The target is subunit F of the V-type ATP synthase from a Methanomicrobiales archaeon.

Target sequence: MKMAVLGDEDLVWGMMLAGIRKARITKGPDDTREALNEWLRSPEIGVILLAGYAADQVRPFLSTVRKSRRLYPLIIEIRDESRRESNQSDPVGSERMGGTHGEGSHG

Starting antibody Fv, numbered sequentially along VH and along VL: VH: QVQLQQWGAGLLKPSETLSLTCGVYGESVSDYYWSWVRQPPGKRLEWIGEILGEDIKMYHPSLKSRVTISLDMSKNQFSLNLTSVTAADTAVYFCARNLDDDPFYFDPWGQGTLVTVSS VL: DIQMTQSPSFVSASVGDRVTITCRASQGISSYLAWYQQKPGKAPKLVIYAASTLQSGVPSRFSGSGSGTEFTLTISSLQPEDFATYYCQHASADTSFGQGTKLEIK

Modelled complex:
């Protein structure tokens, strides 16, 4: 079984350097769905590595595939720590914005 | 036990739209890929396309511009529309279930519908 | 396109005979191959998939073997209900079927 990768340029080039030969830089949700559809019909592909932001853009598609009885390929979402951190929180230095920046919660 | 029953008009004139329906009994239509396959008289089988859920579809490239496969979850059915038919579209048309762990193979099949395109 | 070629096109055999049908792919297809049985006026029935896996409900006298470009379907002791046309299928995004082998009673 082979692996494929689908995502942004950094992920795709990194995985190609690691030896993955099935790789595609996605240009948007339609392109992501097209690539996934193609690879779903490729019996040699057992694992698809999918950039997390691209997965978010096609959530209904992934839900449909995962609800089916089909086991392979496994579609594994790759988390982008840089993108996740930028989207989720302000820098520590901006905590002075009181009420709406309740980062003081402990947990 | 899964059973497929298909229906639709079997005699068409050139340029008409072929429309067939396959009813699924014993399984949920949402659980599997479902395919349409045709067989021109005395010739080999030809895969037309497949559907998973209402929104995941793949069609044979030679038919892509004329084919629509649709799925109706409330009726547990899926359908085939083929537009602008010609004599070359004369065939027995089968609906089929793709296998679950190897969705590249087909079992079971519907009973088949002979579609004849006359002049 | 991967072209599937079956041989022989026609087999005449008696009940109890061992029959072997061959399918060749124009390129290597690993083990992504199926065999179907079709009787006149009927839908195909899956016999073997993944080159050698027997489909549920198919008698054990049927077996499949091969990988790459050469595949065989074998019926170890032919029964009256086995007379049919047999098709191989390459299973992939570019799915194609063989032209068929007709198995007749001698």
């Amino acid at each position: 079984m082979k692996m494929a990768v689908l995502g942004d340029e950094d992920l795709v080039w990194g995985m190609m350097l690691a030896g993955i030969r099935k790789a595609r830089i996605t240009k948007g949700p339609d392109d992501t769905r097209e690539a996934l559809n193609e690879w779903l019909r490729s019996p040699e592909i057992g694992v698809i590595l999918l950039a997390g932001y691209a997965a978010d853009q096609v959530r209904p598609f992934l839900s449909t595939v995962r609800k089916s009885r089909r086991l392979y390929p496994l579609i594994i979402e790759i988390r982008d720590e840089s993108r996740r951190e930028s989207n989720q929180s302000d820098p520590v230095g901006s905590e002075r914005m009181g009420g709406t920046h309740g980062e003081g919660s402990h947990g | 036990q899964v059973q497929l029953q298909q229906w639709g008009a079997g005699l068409l004139k050139p340029s008409e739209t072929l429309s067939l329906t396959c009813g699924v009994y014993g399984e949920s239509v949402s659980d599997y890929y479902w395919s349409w396959v045709r067989q021109p008289p005395g010739k080999r089988l030809e895969w037309i396309g497949e559907i998973l859920g209402e929104d995941i579809k793949m069609y044979h490239p030679s038919l892509k511009s004329r084919v629509t496969i649709s799925l109706d979850m409330s009726k547990n059915q899926f359908s085939l529309n083929l537009t602008s038919v010609t004599a070359a579209d004369t065939a027995v048309y089968f609906c089929a279930r793709n296998l679950d762990d190897d969705p590249f193979y087909f079992d079971p099949w519907g009973q088949g519908t002979l579609v004849t395109v006359s002049s | 396109d991967i072209q599937m070629t079956q041989s022989p096109s026609f087999v005449s055999a008696s009940v109890g005979d061992r029959v072997t049908i061959t399918c060749r792919a124009s390129q290597g297809i690993s083990s992504y191959l199926a065999w179907y049985q079709q009787k006149p006026g009927k839908a195909p029935k899956l016999v073997i998939y993944a080159a050698s896996t027997l489909q549920s409900g198919v008698p054990s006298r049927f077996s499949g073997s091969g990988s790459g470009t050469e595949f065989t379907l074998t019926i170890s002791s032919l029964q009256p209900e086995d007379f049919a046309t047999y098709y191989c299928q390459h299973a992939s995004a570019d799915t194609s079927f063989g032209q068929g082998t007709k198995l007749e009673i001698k």

All structures here are computed, and every verdict on binding comes from a prediction rather than a measurement.

What happens when VH M58Y puts a tyrosine into CDR-H2? Predicted binding is stronger, and the variant becomes the current lead. The methionine lay against the target's Asn37 and Arg41, while the tyrosine rests on Arg41 alone. Its broad, flat ring probably suits the flat guanidinium group of arginine better than a flexible chain does.

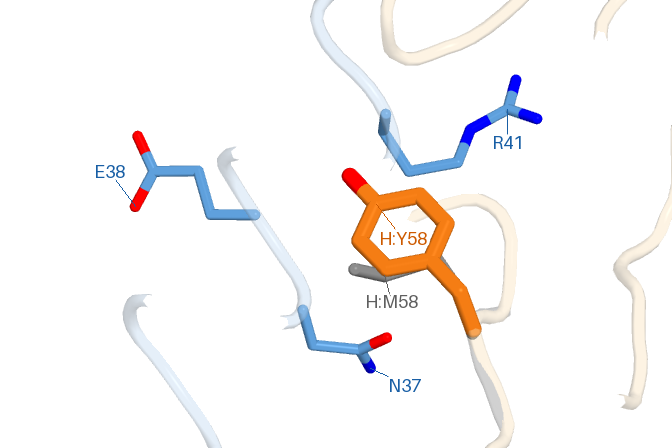
VH M58Y beside Asn37, Glu38 and Arg41, with the old side chain gray, the new one orange and the target's residues blue. The close-ups each come from a single predicted structure, whose polar contacts are dashed; some don't hold up in repeat predictions, and the text doesn't count them.

How does a tyrosine fare in the same loop as VH L52Y? It comes out far behind in the prediction. Like the leucine, it packs against the target's Thr64 and Ser68, and it adds hydrogen bonds to the backbone of Lys67 and Ser68. Other CDR-H2 residues gain contacts too, but VH Asp31 loses its backbone hydrogen bond with target Arg69, and VH Asp101 leaves Leu71. The larger ring may shift the antibody at the expense of its hold on this target loop.

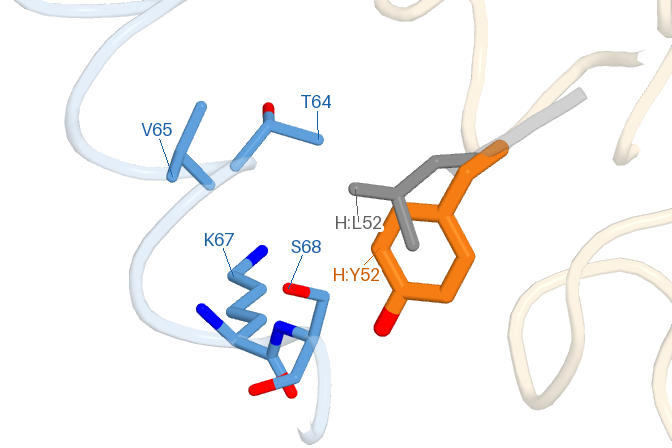
VH L52Y with target Thr64, Val65, Lys67 and Ser68.

What does VL Y32Q/A93L do? Predicted binding is much weaker, and no reliable complex emerges. VL Tyr32 in CDR-L1 had covered the target's Pro43 and Glu44, and VL Ala93 in CDR-L3 had formed a backbone hydrogen bond with Arg41. Losing a ring against proline or crowding the arginine could each be costly, but the pair cannot separate them.

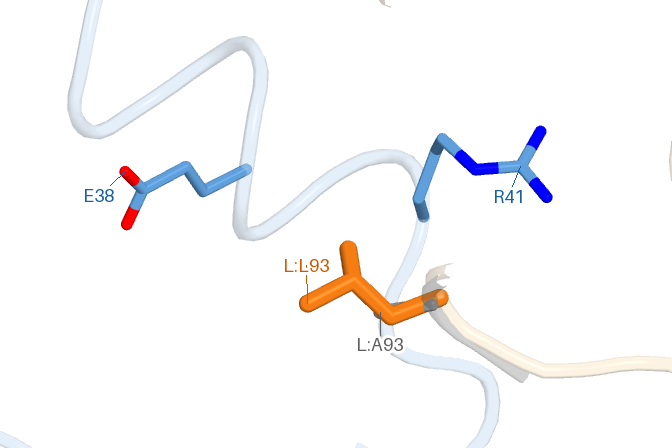
VL A93L near target Glu38 and Arg41.

What follows from replacing two tyrosines with VH Y33G/Y58K? The variant is a far poorer predicted binder, with no dependable placement on the target. Glycine removes the CDR-H1 side chain that packed on and hydrogen bonded to target Arg70. Lysine brings a positive charge where a ring lay on Arg41. Either could account for the loss.

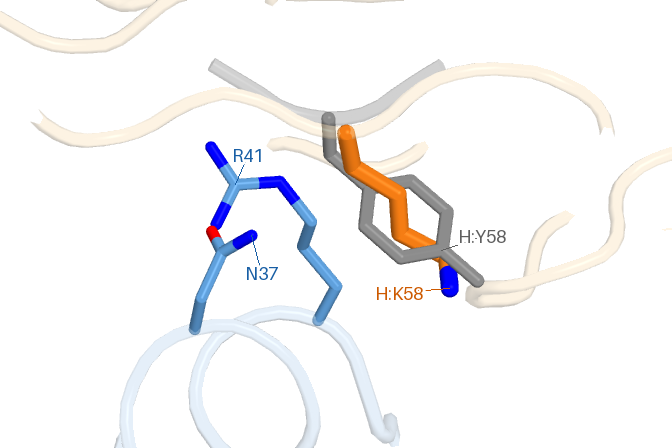
VH Y58K near target Asn37 and Arg41.

And VH Y58R/F104Q? It scores below the current lead. VH Arg58 packs on the target's Asn37 and Arg41, but places like charges close together. In CDR-H3, glutamine keeps the phenylalanine's contact with Arg41 and loses the one with Pro43. Among other shifts, VH Trp47 leaves Arg41 and VH Tyr32 loses its hydrogen bond to Arg69. Repulsion and reduced nonpolar cover are both plausible causes.

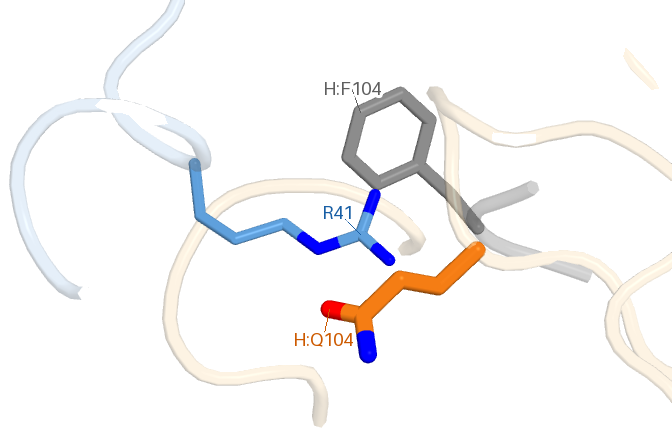
VH F104Q by target Arg41, with the old binder laid onto the new pose.

What comes of changing two aspartates with VH D55E/D101R? The pair is predicted to be beneficial, and both changes are carried forward. VH Asp55 had no consistent contact, whereas the longer glutamate reaches the target's Pro60, Phe61 and Thr64. VH Arg101 still packs on Leu71 and adds a backbone hydrogen bond with it, although VH Asp31 loses its own with Arg69. Extra reach may help at either position, so neither can take the credit alone.

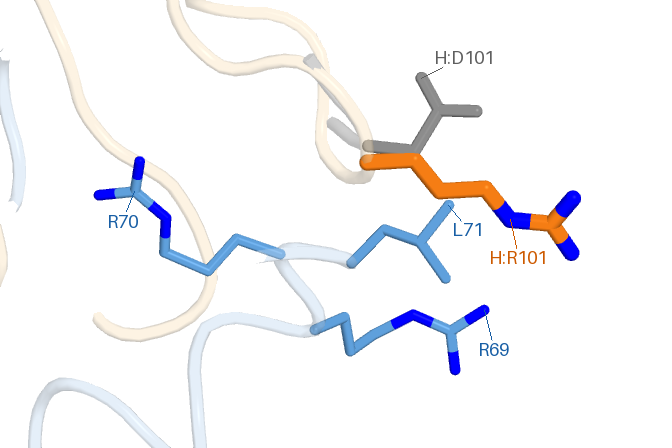
VH D101R with target Arg69, Arg70 and Leu71.

How does CDR-H3 respond to VH D100N/F104M? Predicted binding is much weaker, and the modelled docking becomes uncertain. VH Asp100 had made a salt bridge with target Arg69 and a backbone hydrogen bond with Arg70, while VH Phe104 lay across Arg41, Ser42 and Pro43. Asparagine keeps the shape but drops the charge, and methionine stays nonpolar but drops the ring. One or both of those features probably matter.

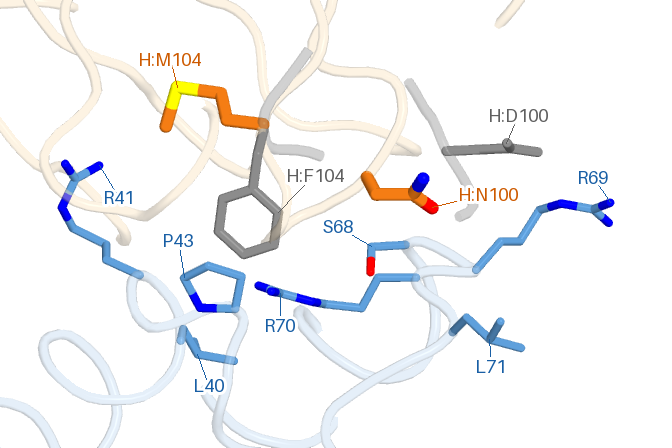
VH D100N/F104M laid onto the earlier design's pose, with target Leu40, Arg41, Pro43 and Ser68 through Leu71.

What about larger side chains in CDR-L3, with VL A91L/S92Y? This variant scores far below the current lead. The alanine only grazed target Pro43, and the serine grazed Arg41 and Pro43. Now the leucine brushes both and the tyrosine packs on Pro43. These contacts do not explain the drop.

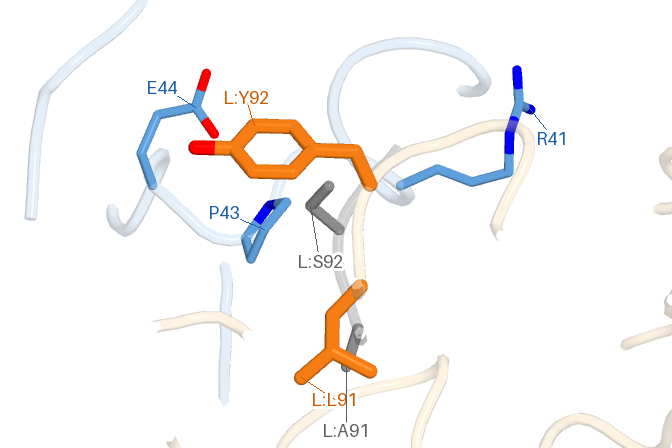
VL A91L/S92Y with target Arg41, Pro43 and Glu44.

Where does VH I56V with VL A93P land? It comes out ahead in the prediction and becomes the current lead. Valine keeps the isoleucine's packing on target Phe61 and Thr64. Proline, which has no backbone NH, gives up the alanine's hydrogen bonds with Arg41 and packs on Glu38 instead.

Elsewhere, the backbones of VH Pro103 and VH Phe104 now hydrogen bond to Arg41, and framework VH Lys64 forms a salt bridge with Glu34. VH Tyr33 loses its packing on Arg70, and VH Glu55 leaves Phe61 and Thr64. The antibody seems to settle into a better seat around Arg41, though either change could be responsible.

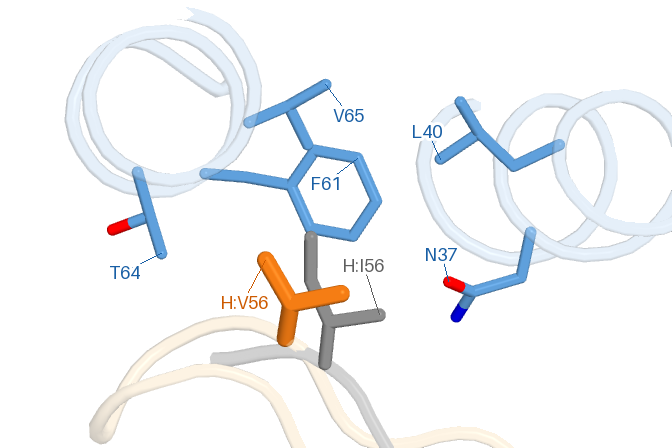
VH I56V with target Asn37, Leu40, Phe61, Thr64 and Val65.

What is the effect of VH Y58H/P103F? It is predicted to be strongly deleterious, leaving no trustworthy pose. VH Tyr58 by now spans the target's Asn37, Glu38 and Arg41, and VH Pro103 packs on Arg70 while its backbone bonds to Arg41. Histidine may cover too little, or phenylalanine may crowd the site and alter a loop that proline held in shape.

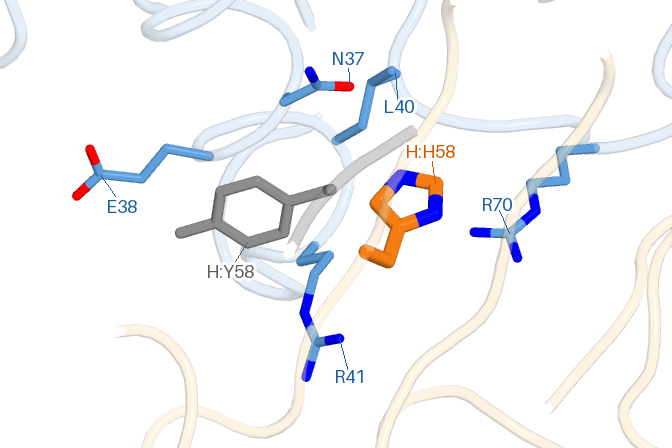
VH Y58H with target Asn37, Glu38, Leu40, Arg41 and Arg70.

How do the chemically modest changes VH L52V/F104Y turn out? The result is a far poorer predicted binder that cannot be placed with confidence. Valine may be too short to reach target Thr64 and Ser68 as leucine did. Tyrosine adds a hydroxyl to the ring that lay on Arg41 and Pro43, where there may be no room for it.

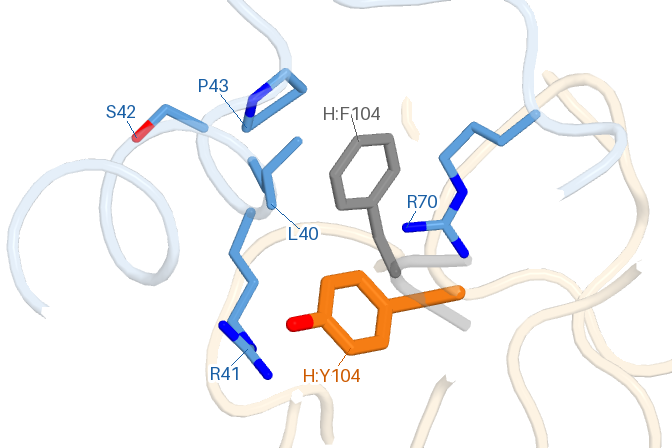
VH F104Y with target Leu40, Arg41, Ser42, Pro43 and Arg70.

What if VH R101G is combined with VL P93A, a return to the starting residue? Predicted binding is weaker. Glycine loses the packing on target Leu71, and alanine trades the Glu38 contact for its former hydrogen bonds with Arg41. VH Asp100 regains a salt bridge with Arg69 but loses its backbone bond with Arg70. The recovered polar contacts apparently do not make up for the lost contacts or for two more flexible loops.

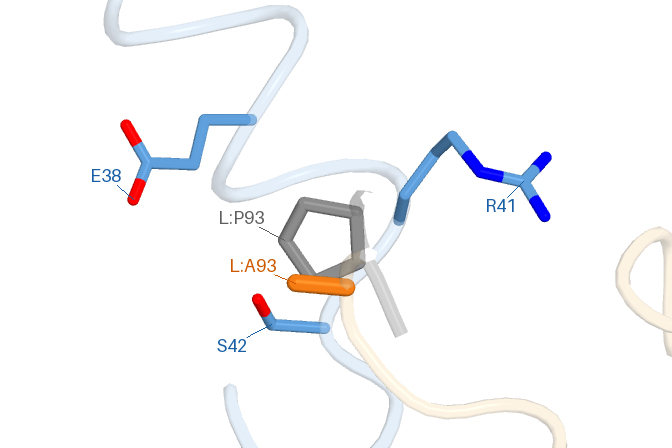
VL P93A with target Glu38, Arg41 and Ser42.

What does VH Y33L do on its own? It falls far behind in the prediction. The tyrosine hydrogen bonded to target Arg70, which the leucine scarcely reaches. The backbone bonds from VH Asp100 to Arg70 and from VH Pro103 and VH Phe104 to Arg41 also vanish. This single change suggests that the tyrosine both holds Arg70 and helps position CDR-H3, which would fit the earlier glycine variant too.

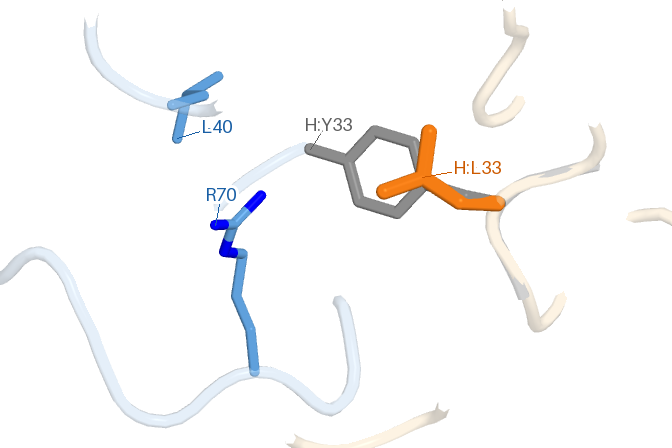
VH Y33L with target Leu40 and Arg70.

How does VH Y58E with VL Y32L compare? It scores far below the current lead. Despite its opposite charge, the glutamate only packs on target Arg41, without a salt bridge, and lets go of Asn37 and Glu38. The leucine keeps Pro43 but loses Glu44. VL Pro93 gains a backbone bond to Arg41, while those from CDR-H3 and the Glu34 salt bridge disappear. Both replacements cover less surface, and the nearby Glu38 may also disfavor an acid.

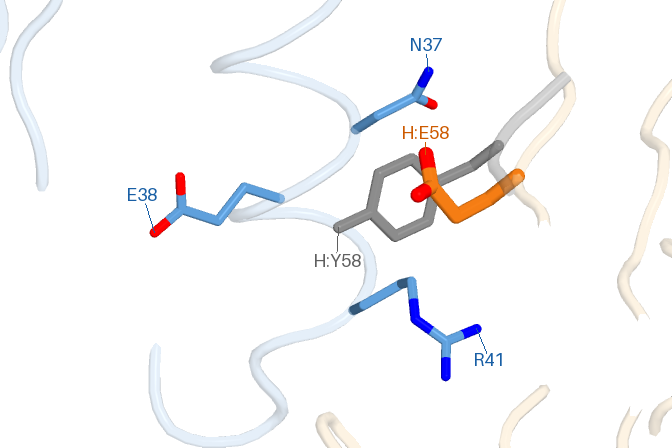
VH Y58E with target Asn37, Glu38 and Arg41.

And what of VH Y58I/R101S? Predicted binding is much weaker. Isoleucine retains target Asn37 and Arg41 but misses Glu38, and serine leaves Leu71 to make only glancing contact with Arg69 and Arg70. Some contacts form elsewhere, but CDR-H3 again loses its backbone bonds to Arg41. The smaller side chains may support this arrangement less well.

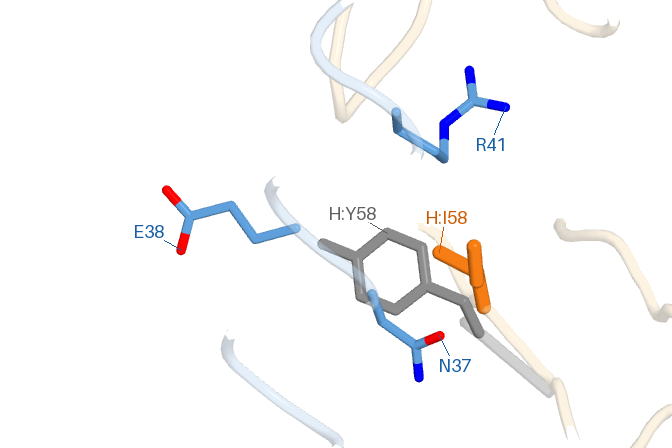
VH Y58I with target Asn37, Glu38 and Arg41.

What happens with VH V56I/D100Y? The pair is predicted to be highly deleterious, and no convincing complex forms. VH Val56 had packed on target Phe61 and Thr64, and VH Asp100 had packed on Arg69 and bonded to the Arg70 backbone. Isoleucine was compatible with a defined pose in earlier leads, so suspicion falls more on the bulky, uncharged tyrosine, though it is not tested alone.

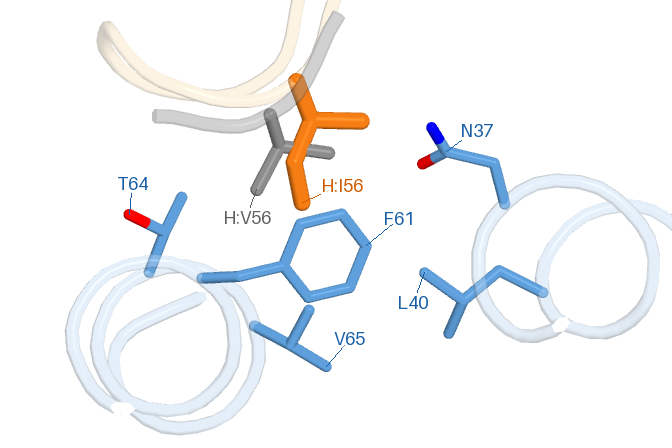
VH V56I near target Asn37, Leu40, Phe61, Thr64 and Val65.

How does that isoleucine fare in VH Y32H/V56I? This is a much poorer predicted binder. Isoleucine touches the same target residues as valine, and histidine packs on Arg69 without the tyrosine's hydrogen bond. New contacts appear, including a backbone bond between VH Asp31 and Arg69, but VH Lys57, VH Lys64 and VH Asp100 lose their bonds to Asn37, Glu34 and Arg70, respectively. The missing hydroxyl, the added bulk or both may unsettle the fit.

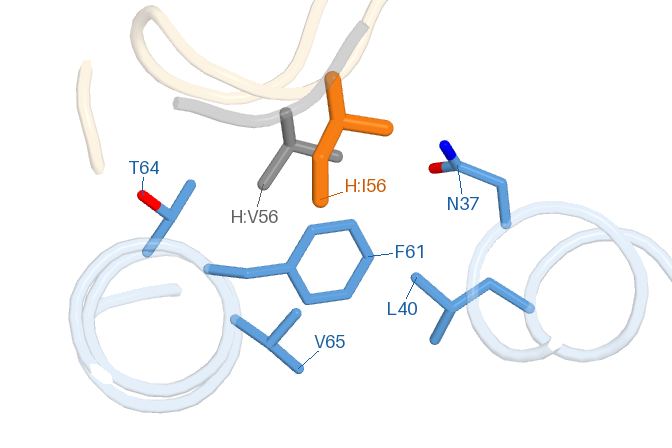
VH V56I with target Asn37, Leu40, Phe61, Thr64 and Val65.

The best design overall carries VH D55E/I56V/M58Y/D101R and VL A93P. It has a confidently modelled interface and is a far better predicted binder than the starting antibody.

Its sequence is: VH: QVQLQQWGAGLLKPSETLSLTCGVYGESVSDYYWSWVRQPPGKRLEWIGEILGEEVKYYHPSLKSRVTISLDMSKNQFSLNLTSVTAADTAVYFCARNLDRDPFYFDPWGQGTLVTVSS VL: DIQMTQSPSFVSASVGDRVTITCRASQGISSYLAWYQQKPGKAPKLVIYAASTLQSGVPSRFSGSGSGTEFTLTISSLQPEDFATYYCQHASPDTSFGQGTKLEIK

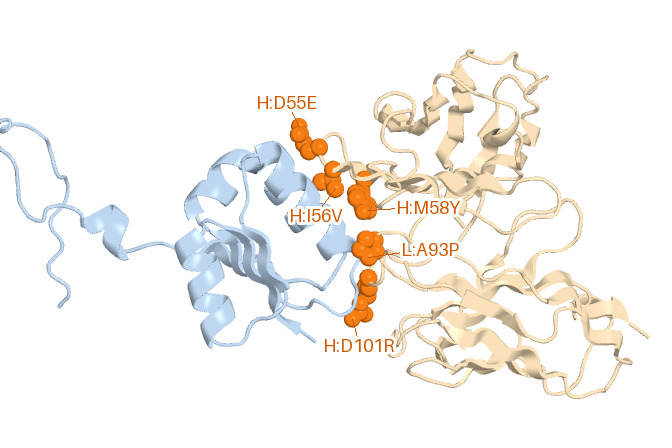
The whole final complex, with the target pale blue, the binder pale orange and the side chains that differ from the start as orange spheres.

So what does this target want from a binder? The predictions favor enclosing its Arg41 with the rings of VH Trp47, Tyr58 and Phe104, a salt bridge from VH Glu50, and hydrogen bonds from the CDR-H3 backbone and VL Ser92 and Thr95. At the target's Arg69, Arg70 and Leu71 they favor hydrogen-bonding tyrosines at VH 32 and 33, aspartates at VH 31 and 100, proline at VH 103 and a long side chain at VH 101. Mid-sized aliphatic residues, VH Leu52 and Val56, suit the patch around target Phe61 and Thr64, with VH Glu55 reaching Pro60. VL Tyr32 covers target Pro43, and VL Pro93 meets Glu38.

The clearest evidence, from single changes, favors tyrosine at VH 33 and 58 and argues against it at VH 52. The paired changes suggest, less firmly, avoiding a charge at VH 58, any replacement of VH Asp100 or Phe104, loss of the ring at VL 32, and extra bulk in CDR-L3. Throughout, a new local contact is seldom predicted to pay if it disturbs the hold on the target's arginines.